Scientist: The target is a COG2929 family protein from an Anaerolineales bacterium: MNEIYHYQGINFEWDAEKDYHNQKKHGVQFRSACDLFFDPFLMTDEDWFVEGERRHHVIGITKNWQIMFVAFVWRGETIRLISARIATNIERKRYERG

The starting binder is an antibody Fv: VH: EVQLQESGPGLVQPSQSLSITCTVSGFSFKLVEDHWVRQSPGKGLEWLGVILETGATFYNAAFISRLSISKDNSKSQVFFKMNSLQTNDTAIYFCVRSVLGLVDHQYWGQGTLVTVSA VL: DVLMTQTPLSLPVSLGDQASISCRSSQTLIGFLGNNLLEWYLQKPGQSPKLLIYKASERLSGVPDRFSGSGSGTDFTLKISRVEAADLGVYYCFQNLYRPYTFGGGTKLEIK

Here is the predicted structure of the unmutated complex.
Amino acid sequence: MNEIYHYQGINFEWDAEKDYHNQKKHGVQFRSACDLFFDPFLMTDEDWFVEGERRHHVIGITKNWQIMFVAFVWRGETIRLISARIATNIERKRYERG
Amino acid sequence: EVQLQESGPGLVQPSQSLSITCTVSGFSFKLVEDHWVRQSPGKGLEWLGVILETGATFYNAAFISRLSISKDNSKSQVFFKMNSLQTNDTAIYFCVRSVLGLVDHQYWGQGTLVTVSA
Amino acid sequence: DVLMTQTPLSLPVSLGDQASISCRSSQTLIGFLGNNLLEWYLQKPGQSPKLLIYKASERLSGVPDRFSGSGSGTDFTLKISRVEAADLGVYYCFQNLYRPYTFGGGTKLEIK
């Protein structure tokens, strides 16, 4: 079941079951990860997938001072969250350096 | 169709300020970054700075003391101001818009020539 | 700041030749996913620069396969396998891992 969340002029979406499992596995709700996209120091990169859809990865900080690693895709002008977790120590050091 | 258009003064005298307006049309994405790049005969391309969707700015250290970037989203305009111009600031100035993570959503203006001479 | 050094500054070729352009960075350009955040641009006379290659080796849609990027870390190469008149102009490498973002000094590809 898709959840839709409008936050600061951006439409976000995700699969509700995936959000539930993400919370159980990583302790992170997708809703709480959305403010990361407004981190001015956000770092992004992308991979190619089968079917031609590009998956993007970001490292950034939320308003709760958590440095997170988030995977998403663009669906038109909507951001679909795929996964969200606390950054590893290596990822944190790259964010803090950059 | 996305279009960026720079509007600048053309000719500026030394020690004066430069103001350029970039007008963006045909664009609807959020999470944009608006960069400024210049090109001079002796130095090629130089990245000058950026203003993010949030309004946060980052400037090239070589220009930070005299550069200001701002925007007015209601008019779809980005503003570039640089103080204390000298003759070596003569260049073509470009505005460039990109969208977070979308490499194929990068749009350049045609550039505006700014000549600094007495 | 990350220094980007291109060689050569001028590259005279005959049409149909292979061309090779080098770019070296003062710091590694490997991002957090292991990708090299190095881009190649071509600027033709009177035009704005155009992106050709991103992530060191990925061609933008519509860029001919005679353009190939390679390299990792601090050493990068752009190759053009059969130079055509449309390929003439100035090539720039560009890093977008660390602010301020920086361009190489440019390589002018021109006819002998």

How does it sit?

Colleague: The heavy chain covers a largely hydrophobic patch including target F37, P40 and W74, while light-chain CDR-L1 lies along target M43 to E46. H: and L: mark the antibody chains, each numbered sequentially. All structures and binding effects here are computed, not measured.

Scientist: Does T to N at position H:54, with L to R at H:102, weaken binding?

Colleague: Yes, it is predicted to be far weaker. H:T54 rests on target F38 and H:L102 on target W74, but this variant has no reliable pose, so their replacements' contacts are unknown.

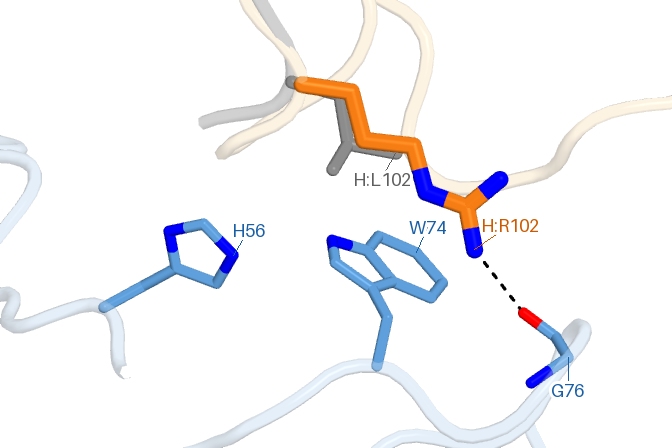
L to R at H:102 near target H56, W74 and G76, with the old side chain gray, the new orange and the target blue. The close-ups each come from a single predicted structure, whose polar contacts are dashed; the discussion ignores those that don't recur across predictions.

Scientist: Can you tell me whether L to R at H:102 alone improves or worsens binding?

Colleague: It greatly worsens predicted binding, again leaving the pose uncertain. This substitution is enough by itself, perhaps because a long, charged side chain replaces leucine's nonpolar cover on target W74.

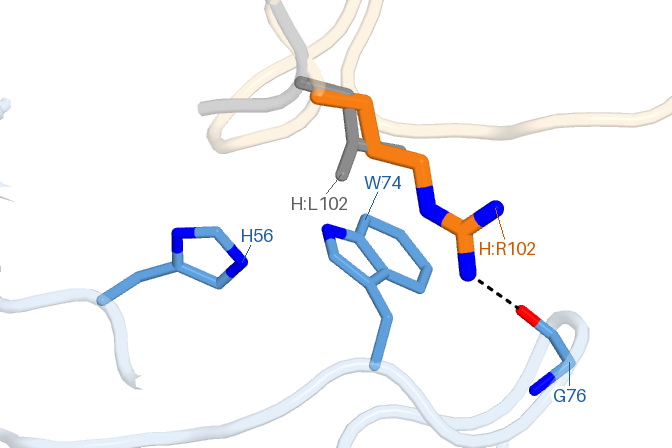
L to R at H:102 near target H56, W74 and G76.

Scientist: Relative to the baseline, still the starting design, is L to I at H:100 tighter or looser?

Colleague: Far looser, as modelled. The leucine nestles among target F37, L42, T44 and F72, and its backbone hydrogen-bonds to W74. Isoleucine yields no dependable pose; branching nearer the backbone may fit poorly.

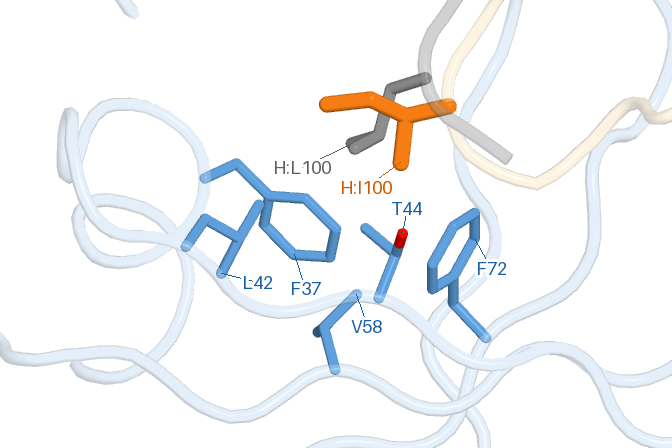
L to I at H:100 among target F37, L42, T44, V58 and F72.

Scientist: Does L to G at H:100 weaken binding?

Colleague: Yes, greatly, in the prediction, and the binder cannot be placed with confidence. Glycine presumably leaves that pocket empty and makes CDR-H3 more flexible.

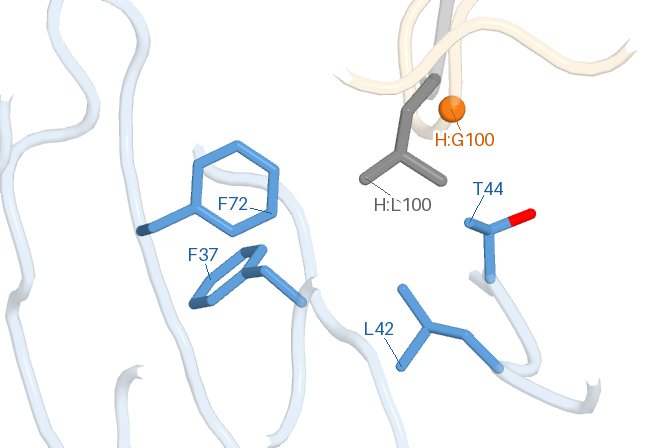
L to G at H:100 among target F37, L42, T44 and F72.

Scientist: Does T to L at H:54 improve or worsen binding?

Colleague: It improves predicted binding and becomes the baseline. Both residues touch target F38, but leucine plausibly offers the ring more nonpolar surface. Elsewhere, L:L33 gains a backbone hydrogen bond to target D45, and L:K55 trades its bond to target E46's backbone for a salt bridge with that residue.

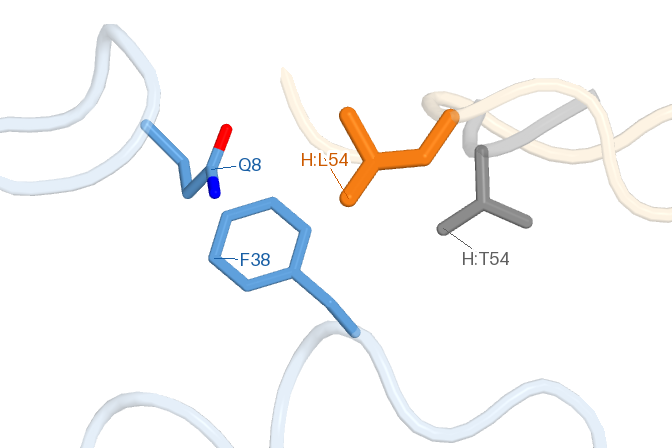
T to L at H:54 beside target Q8 and F38.

Scientist: Against this baseline, is L to I at H:100 tighter or looser?

Colleague: Looser, by prediction, though now it has a pose. Isoleucine keeps target L42 and the W74 backbone bond but loses F37, T44 and F72, suggesting that shape matters beyond hydrophobicity. L:I30 also loses its bond to target R94.

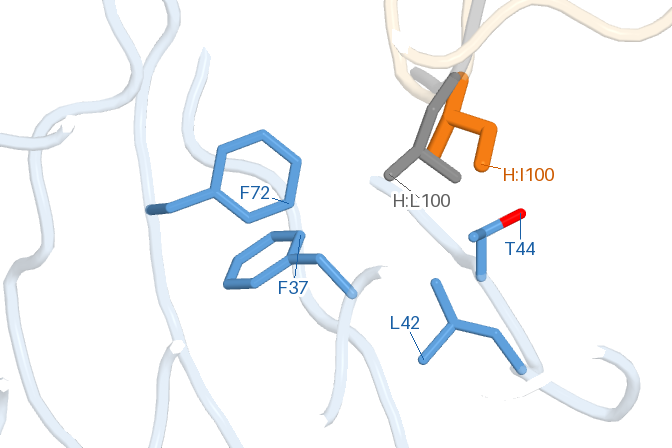
L to I at H:100 among target F37, L42, T44 and F72.

Scientist: Does G to K at H:101, with L to M at L:33, weaken binding?

Colleague: Yes, it is computed to be weaker. Lysine gives up glycine's backbone bond to target H56 and only grazes L42 and T44. Methionine keeps most of leucine's contacts, except target E46. Despite a new salt bridge from H:D104 to target R54, H:L31 and H:L100 lose some packing. Neither substitution can be singled out.

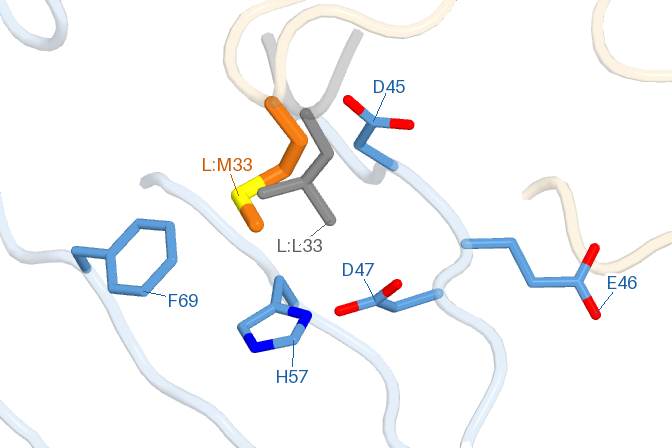
L to M at L:33 near target D45, E46, H57 and F69.

Scientist: Does E to L at H:53, with L to H at L:37, improve or worsen binding?

Colleague: It improves modelled binding, and both join the baseline. Each original residue hardly reaches the target. Now H:L53 lies against target I10, and L:H37 hydrogen-bonds to target D45, as does the backbone of L:F32. Each matches its neighbour's chemistry, though their shares of the gain are unknown.

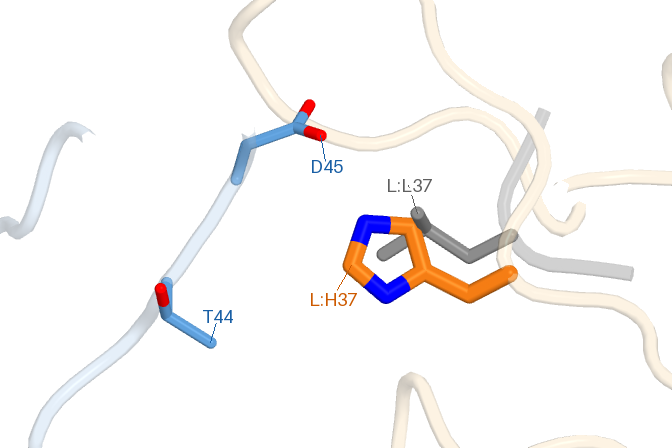
L to H at L:37 beside target T44 and D45.

Scientist: Is G to T at L:34 tighter or looser than the baseline?

Colleague: Looser, as predicted. Both residues merely brush target D45, so direct contacts explain little. L:F32 loses target H57, hinting that the loop may need glycine's backbone freedom.

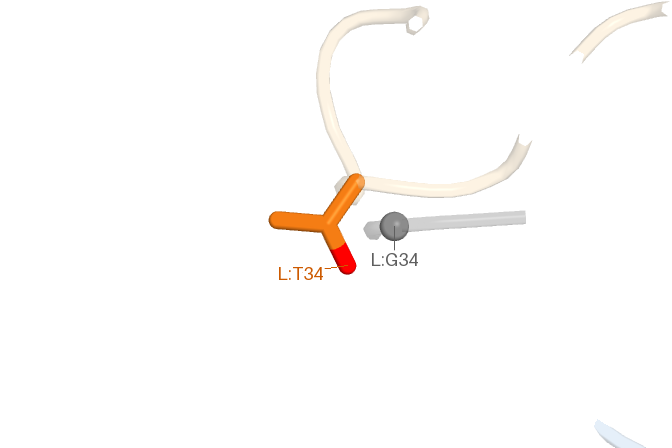
G to T at L:34, with no target residue near enough to draw.

Scientist: Does R to Y at L:99 weaken binding?

Colleague: Yes, predicted binding is much weaker. Arginine hydrogen-bonds to the backbone of target P40, whereas tyrosine finds no lasting contact, and L:F32 again loses target H57. A long, flexible donor probably reaches that carbonyl more easily than a rigid ring.

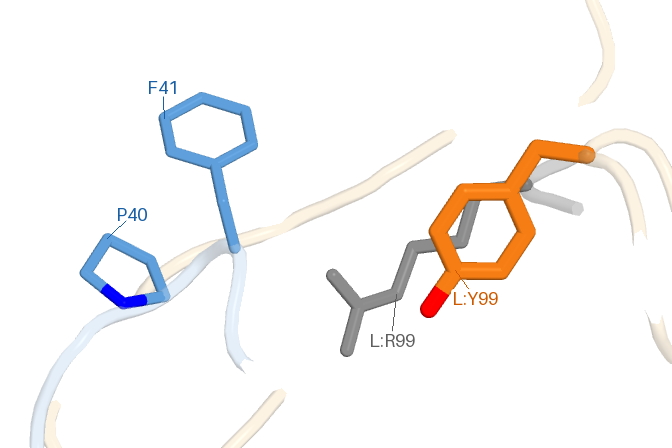
R to Y at L:99 near target P40 and F41.

Scientist: Does G to A at H:101 improve or worsen binding?

Colleague: Neither; the prediction looks about neutral, so glycine stays. In this baseline glycine only skims target H56. Alanine's methyl settles against it, apparently fitting but adding little.

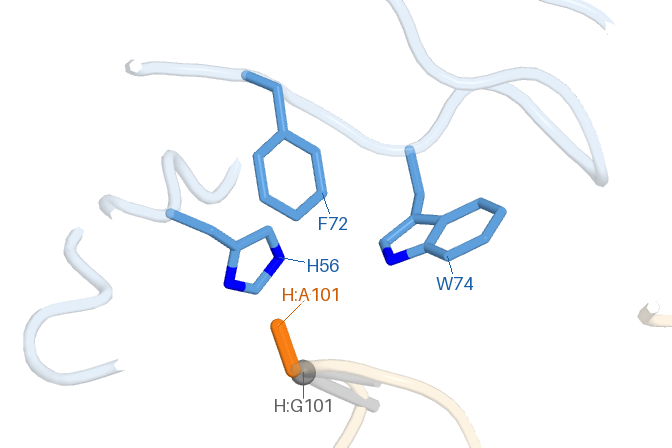
G to A at H:101 near target H56, F72 and W74.

Scientist: Is G to V at L:31, with N to R at L:35, tighter or looser?

Colleague: Much looser, as computed. Position L:31 remains marginal, shifting from target D45 and R94 to M43. Arginine forms a salt bridge with target E46 but loses asparagine's hydrogen bonds to D45 and the E46 backbone. L:F32 loses its D45 bond, and both it and H:L100 leave target T44. Added charge pairing seems not to compensate, though either substitution could be responsible.

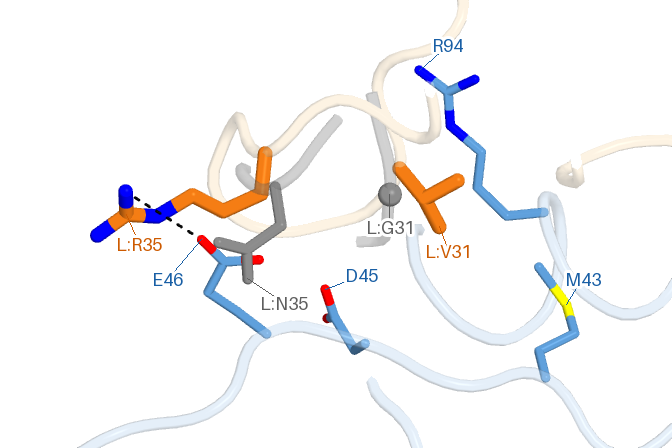
G to V at L:31 and N to R at L:35 near target M43, D45, E46 and R94.

Scientist: Does L to V at H:31 weaken binding?

Colleague: Yes, the prediction is weaker. Valine keeps target W74 but exchanges F37 for I10. The shorter side chain may fill this hydrophobic patch less well.

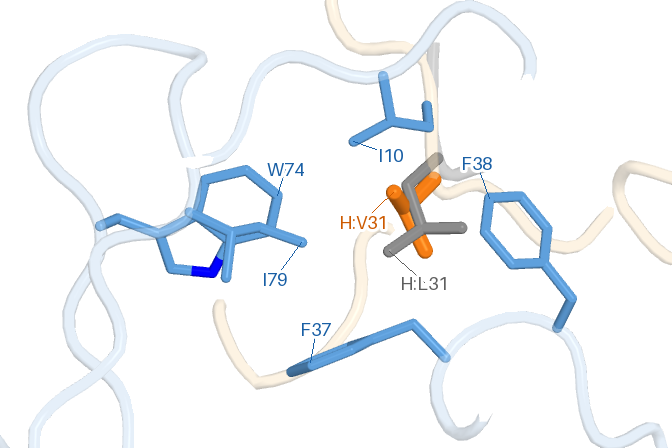
L to V at H:31 among target I10, F37, F38, W74 and I79.

Scientist: Does L to T at H:100, with L to A at L:33, improve or worsen binding?

Colleague: It sharply worsens predicted binding. Both backbone hydrogen bonds survive, but threonine loses all of leucine's pocket packing, and alanine loses target H57 and F69. Backbone bonds alone seem insufficient, although the two effects cannot be separated.

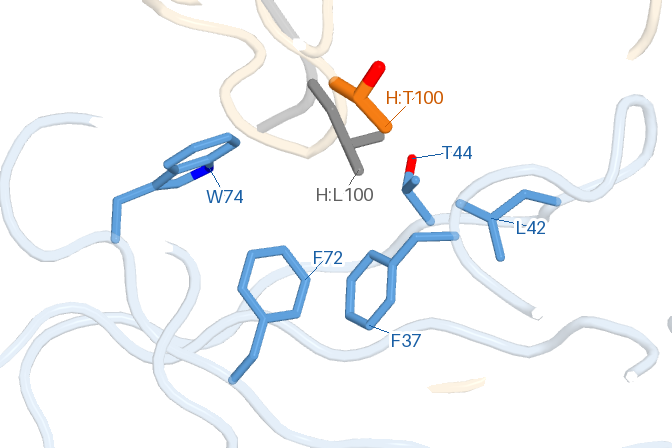
L to T at H:100 among target F37, L42, T44, F72 and W74.

Scientist: Is L to P at H:31 tighter or looser?

Colleague: Far looser, in the model. Proline touches target I10, W74 and I79 but loses F37, and H:F29 comes off W74. Besides lacking leucine's reach, proline may distort CDR-H1.

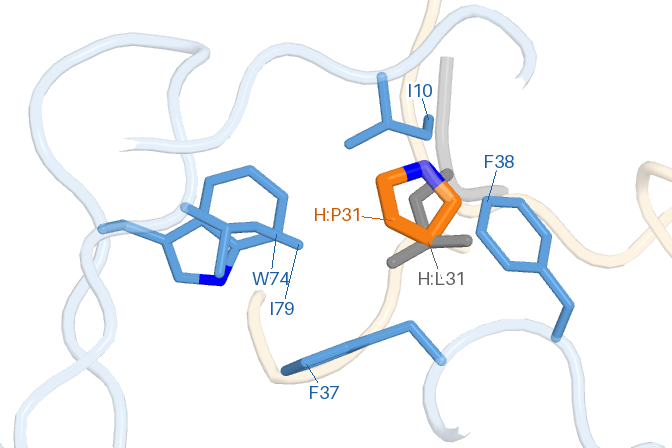
L to P at H:31 among target I10, F37, F38, W74 and I79.

Scientist: Does F to S at H:58 weaken binding?

Colleague: No, it is predicted to be stronger and becomes the baseline. Serine still contacts target P40 and F41, while H:L52 gains F38 and D39, and H:L54 gains Q8. Removing the ring may let CDR-H2 settle closer. CDR-H1 gives up some contacts, including H:L31 with target F37, so that contact appears dispensable here.

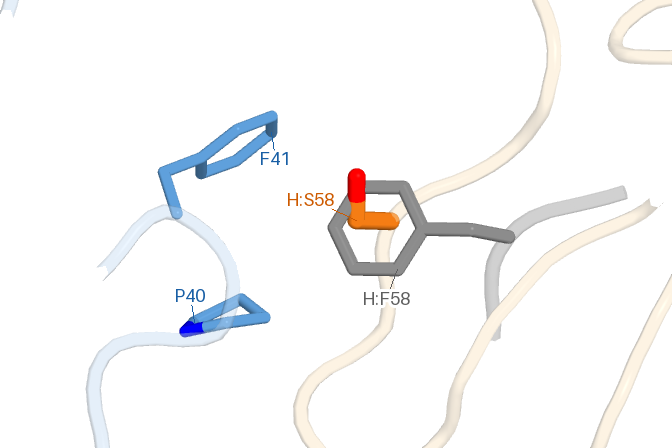
F to S at H:58 beside target P40 and F41.

Scientist: Which design is best overall?

Colleague: That one, with H:L53, H:L54, H:S58 and L:H37. It has a confidently modelled interface and far better predicted binding than the start: VH: EVQLQESGPGLVQPSQSLSITCTVSGFSFKLVEDHWVRQSPGKGLEWLGVILLLGATSYNAAFISRLSISKDNSKSQVFFKMNSLQTNDTAIYFCVRSVLGLVDHQYWGQGTLVTVSA VL: DVLMTQTPLSLPVSLGDQASISCRSSQTLIGFLGNNHLEWYLQKPGQSPKLLIYKASERLSGVPDRFSGSGSGTDFTLKISRVEAADLGVYYCFQNLYRPYTFGGGTKLEIK

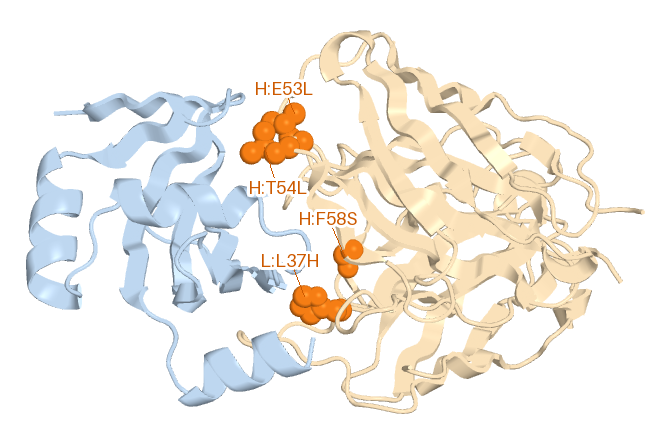
The final complex, with the target pale blue, the binder pale orange and the substituted side chains as orange spheres.

Scientist: What does this target want from a binder?

Colleague: The predictions favor leucine on its hydrophobic face: H:100 in the pocket of target F37, L42, T44 and F72, H:31 and H:102 on W74, H:54 on F38 and, less certainly, H:53 on I10. At H:58, small serine beats phenylalanine.

Along target M43 to E46, the favored design combines packing from L:F32 and L:L33 with hydrogen bonds from L:N35 and L:H37, the latter now to the T44 backbone. L:K55 pairs with target E46, and L:R99 bonds to the P40 backbone.

The predictions argue against shrinking or reshaping H:L100, valine or proline at H:31, arginine at H:102, threonine for glycine at L:34, and tyrosine at L:99.